Biochemist: A phenylalanine on a helix sits at the heart of this site on flavin reductase from Micromonospora, and our binder is a nanobody.

The target: MAALDDRMGGEHLPRRPQWDCLACGREWPCDPARVRLAEAYGDSRINLAMYVGSLLFVATAELSDADPAELHERFIAWTR

The starting nanobody: EVQLVESGGGLVQPGGSLRLSCAASDYLSSIIIIGWYRQAPGKGREFVAAINFIGELFYADSVKGRFTISRDNSKNTVYLQMNSLRAEDTAVYYCAAKTLSSLFGPYWGQGTQVTVSS

The predicted pose of the binder on its target:
């Protein structure tokens, strides 16, 4: 339970299909979610990118009006 | 490169069940997420279900409780069990997968037809 919360950004979890944060209402991943994800995957930046990349796959389908390049920036770019 | 081959489509009565299969050419462990889209005549492709590399499951609201996605790593295959089928489930079902080597779009299979009709 706690490990999954840490991997998903703690209490800052995505609401589907809107992909806003359940805790703060901003676009997920919000800043607190990014911090918690980086902490949970601190030993592997590749695993972090794989995880958020899998979420981007789903989010791209559900946010069909969004620009794919903007979604990539939102979900993936911060993981560097 | 990933090749995806769907099977298991067919004609079924409302309330019936079908199981779709998607055989992947690469080991499933190299795939970060794999799943299913569907496209009805005259409509865009709609997300159905997916399973990611850590086993997390994702469903569209329209299929929750009726469809189940699973995988069998020994057969390099992903399944979509479709129960309580309705006329609106009629579509071509496409397997789709994303790997680290995918730039923007997923790899797509050629599709399998599912028809739900009385």
């Amino acid at each position: 339970m706690a490990a999954l919360d840490d991997r998903m950004g703690g209490e800052h979890l995505p609401r589907r299909p809107q992909w806003d944060c359940l805790a703060c209402g901003r676009e997920w991943p919000c800043d607190p979610a990014r911090v918690r994800l980086a902490e949970a995957y601190g030993d592997s930046r590749i695993n972090l990118a794989m995880y958020v990349g899998s979420l981007l796959f789903v989010a791209t389908a559900e946010l069909s009006d969004a620009d794919p390049a903007e979604l990539h920036e939102r979900f993936i770019a911060w993981t560097r | 490169e990933v090749q995806l081959v769907e099977s298991g489509g067919g004609l079924v009565q409302p309330g019936g069940s079908l199981r779709l299969s998607c055989a992947a050419s690469d080991y499933l462990s190299s795939i970060i997420i794999i799943g299913w889209y569907r496209q009805a005549p005259g409509k865009g492709r709609e997300f159905v279900a997916a399973i990611n590399f850590i086993g997390e499951l994702f469903y569209a609201d329209s299929v929750k409780g009726r469809f189940t996605i699973s995988r069998d790593n020994s057969k390099n295959t992903v399944y979509l069990q479709m129960n309580s089928l309705r006329a609106e489930d009629t579509a071509v079902y496409y397997c789709a997968a994303k790997t680290l080597s995918s730039l923007f779009g997923p790899y797509w299979g050629q599709g399998t037809q599912v028809t739900v009709s009385s």

Structural biologist: That is target F57, flanked by M50, Y51, S54 and V58. Numbering is sequential, without an antibody scheme. All structures and effects on binding are computed, not measured.

Biochemist: What does P to S at position 106, in CDR3, do?

Structural biologist: Predicted binding is greatly reduced. Binder P106 rests against target F57, while the mutant has no reliable pose. Serine may give up both nonpolar contact and loop stiffness.

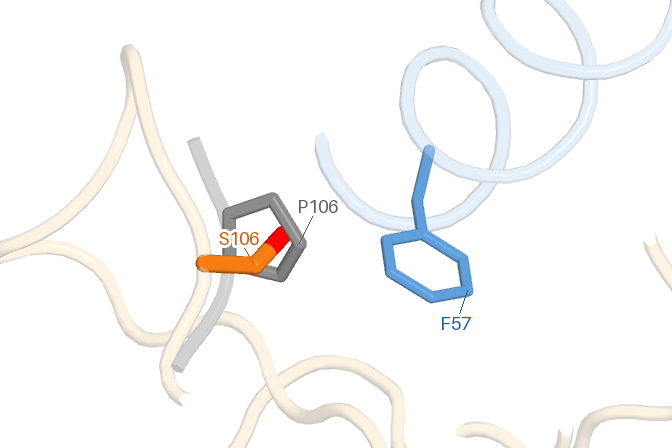
P to S at position 106 near target F57, overlaid on the earlier pose, with the old side chain gray, the new orange and the target blue. Each close-up shows one of several predicted models, with close polar atoms joined by dashes; a bond that most other predictions lack is treated as absent in the text.

Biochemist: And in CDR2, N to Q at position 52 with F to H at 58?

Structural biologist: A large predicted loss. Binder N52 hydrogen-bonds to target S54, and binder F58 covers target L55 and V58. The mutant cannot be placed confidently; either the longer amide or the more polar ring could be responsible.

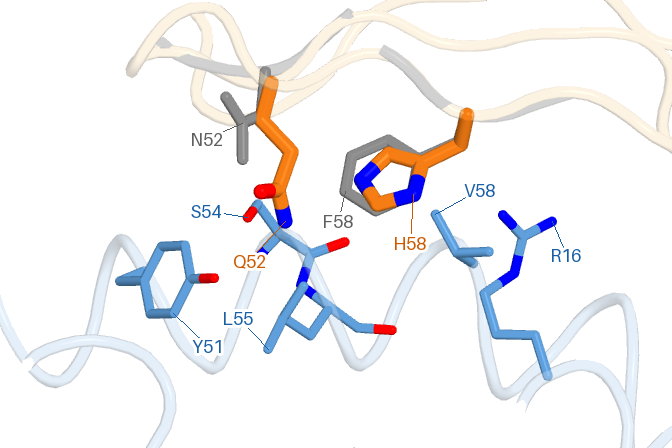
N to Q at position 52 and F to H at 58, overlaid near target S54, L55 and V58.

Biochemist: What about L to I at position 100?

Structural biologist: It is a poorer predicted binder. The CDR3 leucine touches target M50, and with isoleucine the pose becomes uncertain, for no evident reason.

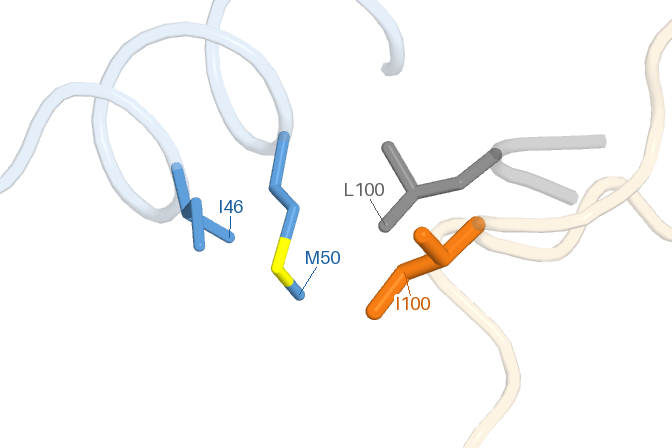
L to I at position 100, beside target I46 and M50.

Biochemist: Suppose that mutation comes with G to D at position 55, K to T at 98 and L to E at 103?

Structural biologist: Predicted binding is improved, making this the working design, which subsequent mutants build on. Binder I100 keeps the contact with target M50, so its effect seems to depend on context. Binder T98 only grazes target F57, where lysine packed, and binder I32 trades target G53 for S54. Positions 55 and 103 lack steady contacts before and after. None of this clearly explains the gain.

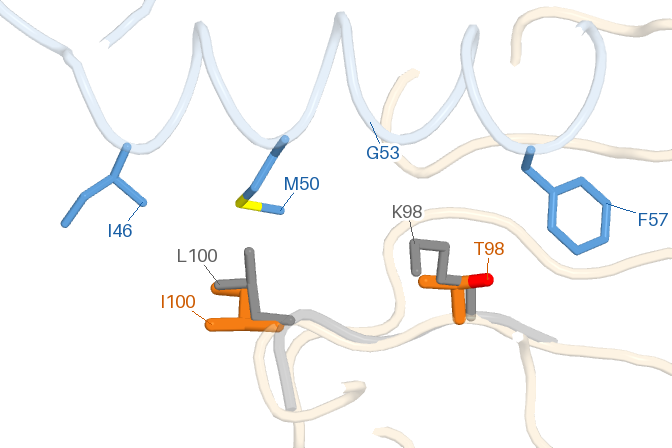
L to I at position 100 and K to T at 98, with target M50 and F57.

Biochemist: Take I to V at position 33, F to N at 53, E to I at 56 and F to Y at 58.

Structural biologist: The modelled interaction gets much weaker, with no dependable pose. In the working design, I33 meets target S54 and F57, F53 covers target M50 and Y51, and E56 hydrogen-bonds to target Y51 and the A3 backbone. Lost packing, lost bonds or the new hydroxyl near target L55 could each contribute.

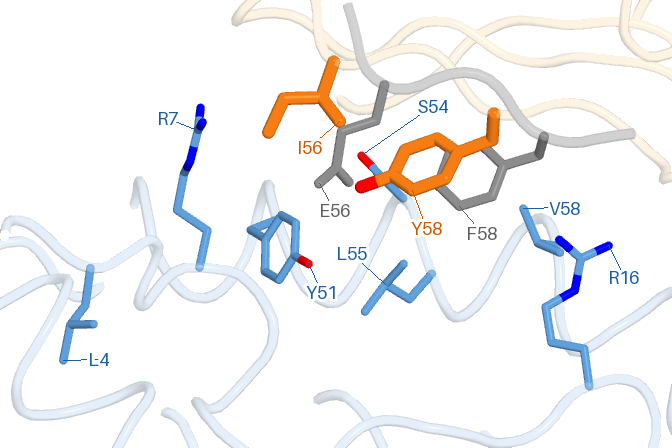
F to Y at position 58 and E to I at 56, with target Y51, L55 and V58.

Biochemist: A to E at position 50?

Structural biologist: That is predicted to be severely damaging. Binder A50 lies against target F57, and the mutant finds no convincing pose. Glutamate probably forces bulk and charge against the ring.

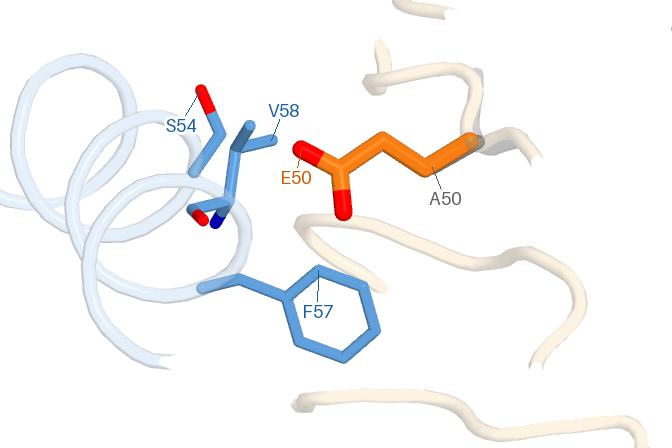
A to E at position 50, overlaid near target S54, F57 and V58.

Biochemist: How does I to F at position 33, in CDR1, fare?

Structural biologist: Predicted binding falls sharply. Isoleucine fits against target S54 and F57, whereas phenylalanine leaves the pose unresolved, perhaps because its ring has no room.

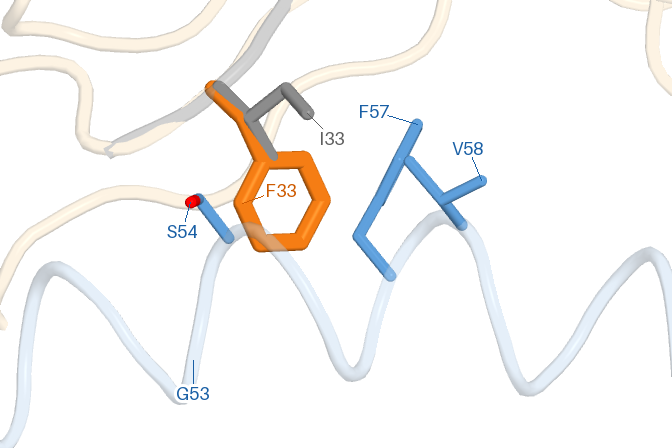
I to F at position 33, overlaid near target S54 and F57.

Biochemist: And I to W at position 54 with A to I at 96?

Structural biologist: A far poorer predicted binder, without a trustworthy pose. Binder I54 touches target Y51, and binder A96 touches target F57. Both replacements are bigger, so crowding at either is plausible.

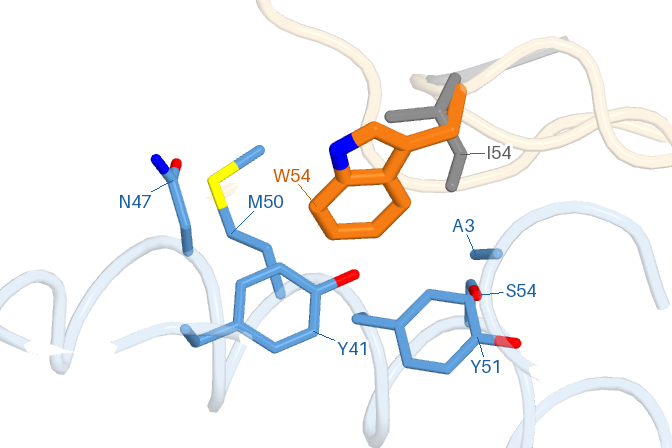
I to W at position 54, overlaid near target M50 and Y51.

Biochemist: What of S to N at position 30, I to V at 54, F to V at 58 and Y to F at 59?

Structural biologist: The predicted loss is large, and the nanobody sits differently. Its residue 54 leaves target Y51, and its residue 58 moves from target L55 and V58 to F57 and A61. Binder residue 59 loses its backbone hydrogen bond to target R16 and just brushes A61, while position 30 still lacks steady contact. The smaller valines may anchor CDR2 poorly.

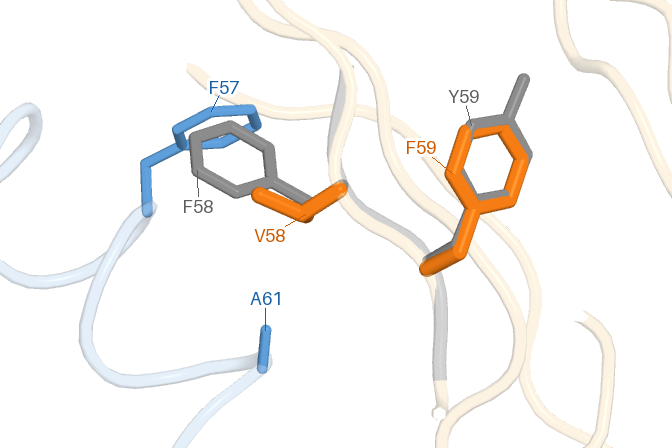
F to V at position 58 and Y to F at 59 near target F57 and A61, with the old binder overlaid on the new pose.

Biochemist: Consider I to V at position 33, E to L at 56, F to Y at 58 and I to L at 100.

Structural biologist: Predicted binding is strongly reduced, and placement is uncertain. The original residues reach target F57, Y51, L55 and M50, respectively. Leucine cannot make glutamate's hydrogen bonds, though the other three mutations may matter too.

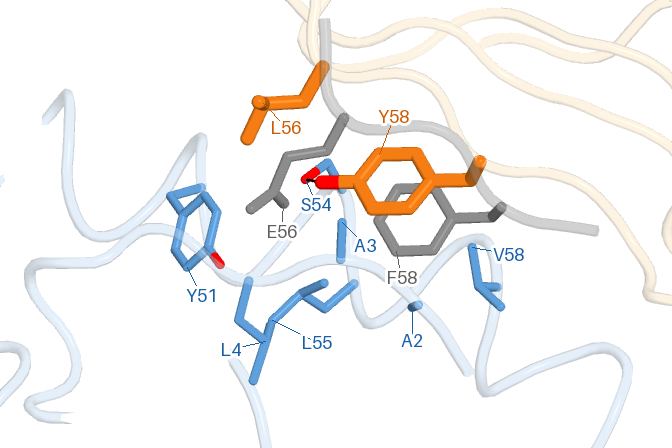
F to Y at position 58 and E to L at 56, with target Y51, L55 and V58.

Biochemist: And D to G at position 55, E to L at 56, T to L at 98 and I to L at 100?

Structural biologist: The modelled interaction gets weaker. The leucines touch target Y51, F57 and M50, respectively, and position 55 stays free. The hydrogen bonds from binder E56 to target Y51 and A3 vanish, and nonpolar contact may not compensate.

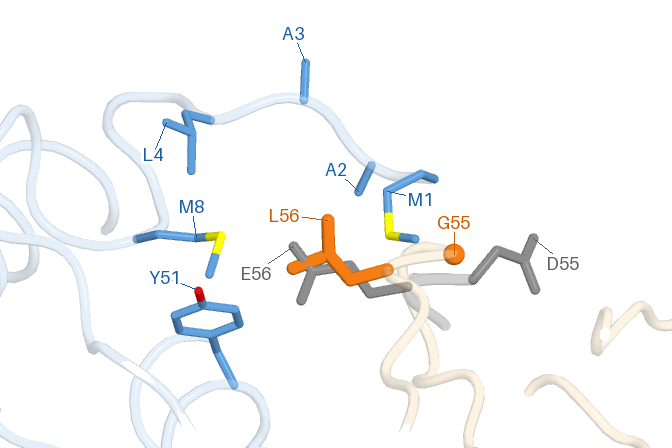
E to L at position 56 and D to G at 55, with target A3 and Y51.

Biochemist: G to E at position 105?

Structural biologist: A predicted gain, and it joins the working design. Neither residue contacts the target steadily, but neighbouring binder F104 now reaches target I76. Replacing flexible glycine may settle CDR3.

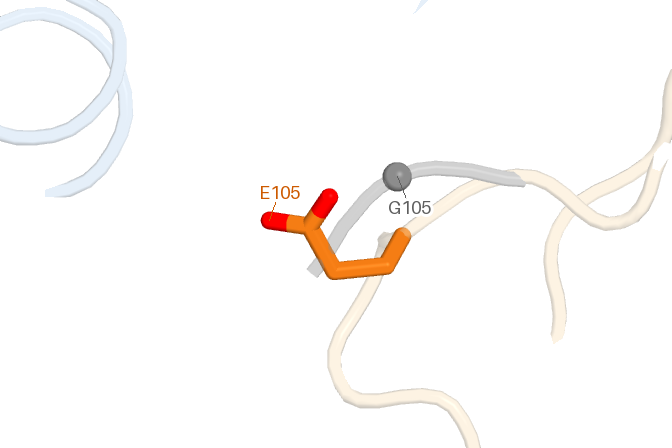
G to E at position 105, with no target residue close enough to draw.

Biochemist: How about N to T at position 52, E to D at 56, Y to F at 59 and F to Y at 104?

Structural biologist: Together they are predicted to be highly damaging, leaving no credible pose. Binder N52, E56 and the Y59 backbone hydrogen-bond to target S54, Y51 and R16, respectively, and binder F104 lies on target G53 and I76. Shorter polar groups may fall short, or the added hydroxyl may fit badly.

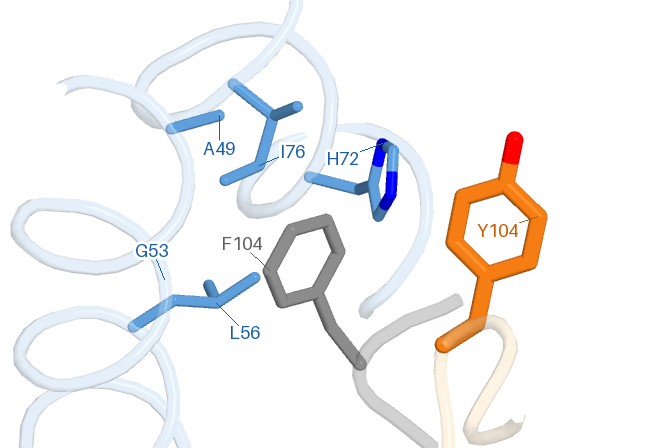
F to Y at position 104, overlaid near target G53, H72 and I76.

Biochemist: And F to I at both positions 53 and 104?

Structural biologist: Predicted binding drops steeply, and the pose is undefined. One ring covers target M50 and Y51, the other G53 and I76. Branched isoleucine probably cannot replace a broad, flat face at one or both.

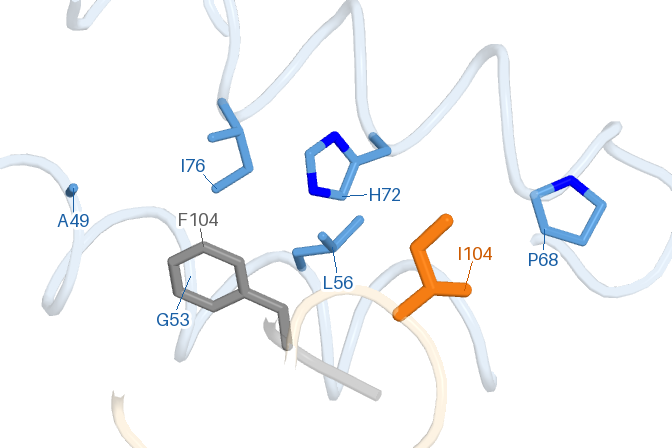
F to I at position 104, overlaid near target G53 and I76.

Biochemist: What follows from E to D at position 56, A to D at 96, E to G at 103 and F to W at 104?

Structural biologist: A much weaker modelled interaction. Binder D56 misses the hydrogen bond to target Y51, G103 loses a light touch on target H72, and W104 keeps target G53 but not I76. Target F57 loses binder T98 and now faces a carboxylate at 96, probably an unfavorable neighbour.

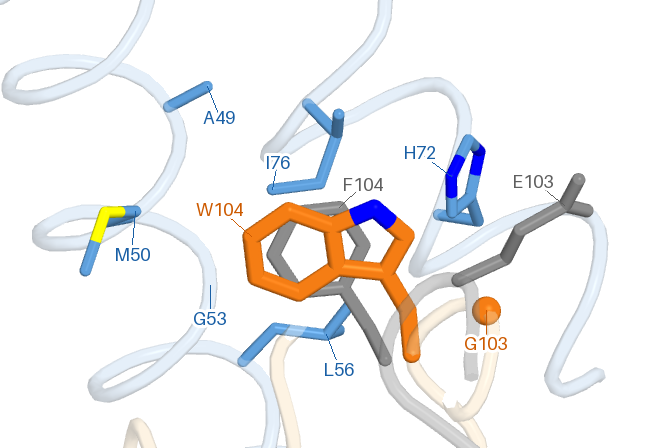
F to W at position 104 and E to G at 103, with target G53, H72 and I76.

Biochemist: I to S at position 32, with Y to Q at 59?

Structural biologist: This better predicted binder becomes the working design. Where isoleucine only packed, serine hydrogen-bonds to the target backbone at M50 and S54, still touching M50. Binder Q59 merely brushes target R16, losing the backbone bond. Elsewhere, binder F47 trades target V58 for F57, binder I100 reaches target I46, and the binder's E103 backbone bonds to target H72.

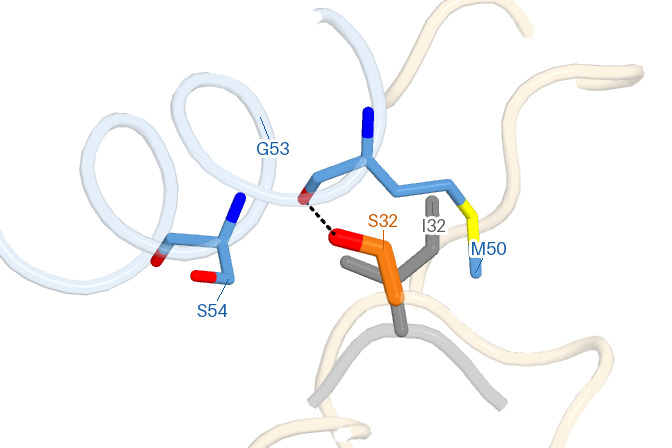
I to S at position 32, with target M50, G53 and S54.

Biochemist: And S to I at position 32 alone?

Structural biologist: Predicted binding is reduced. Packing replaces serine's hydrogen bonds, and the new contacts of binder F47 and I100 disappear, although binder Q59 recovers the bond to target R16. This isolates a benefit from serine, plausibly because it is small and can bond to the helix.

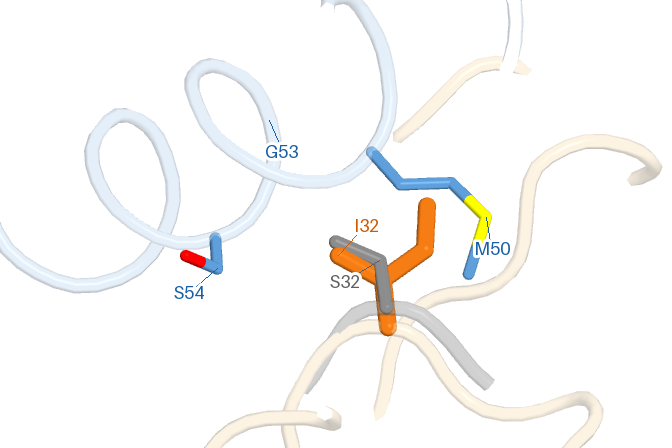
S to I at position 32, with target M50, G53 and S54.

Biochemist: What about S to D at position 29, S to A at 32, I to V at 33 and F to I at 53?

Structural biologist: A large predicted loss, with a shifted pose. Binder D29 loses a faint contact with target M50, A32 lacks serine's hydrogen bonds, and V33 keeps its partners. Target Y51 loses packing from binder residues 53 and 54 and its bond to E56, which may explain much of the damage.

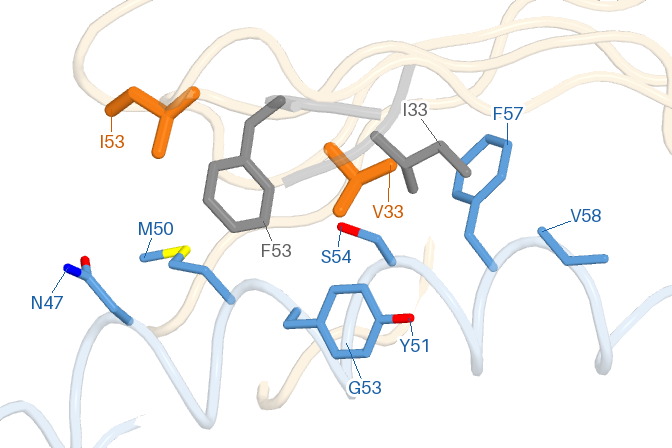
I to V at position 33 and F to I at 53, with target M50, Y51 and F57.

Biochemist: Which design comes out best, and what does this target want?

Structural biologist: The working design carrying S32, D55, Q59, T98, I100, E103 and E105 is a far better predicted binder than the start: EVQLVESGGGLVQPGGSLRLSCAASDYLSSISIIGWYRQAPGKGREFVAAINFIDELFQADSVKGRFTISRDNSKNTVYLQMNSLRAEDTAVYYCAATTISSEFEPYWGQGTQVTVSS

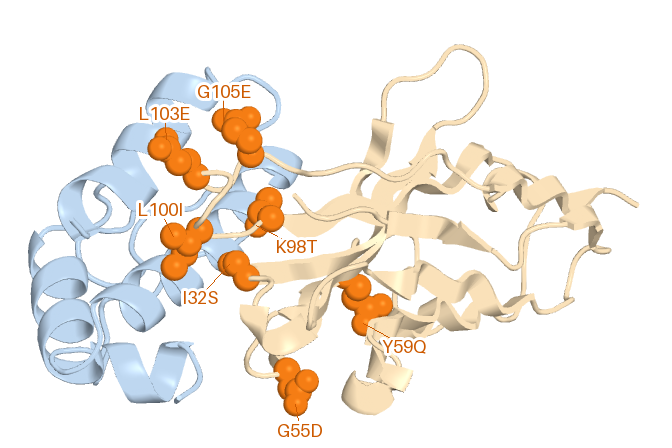
The final complex, target pale blue and binder pale orange, with side chains that differ from the start as orange spheres.

Structural biologist: The predictions favor surrounding target F57 with binder I33, framework Y37 and F47, and small A50, A96 and T98, while retaining P106. They favor aromatic rings at binder positions 53, 58 and 104, and aliphatic side chains at 54 and 100, to cover the nonpolar helical surface. Binder S32, N52 and E56 supply hydrogen bonds to the helix backbone, target S54 and target Y51, while E105 seems to help indirectly.

They disfavor charge against target F57, extra bulk at binder position 33, and combinations that remove those rings or hydrogen bonds, though such grouped mutations leave each residue's share uncertain.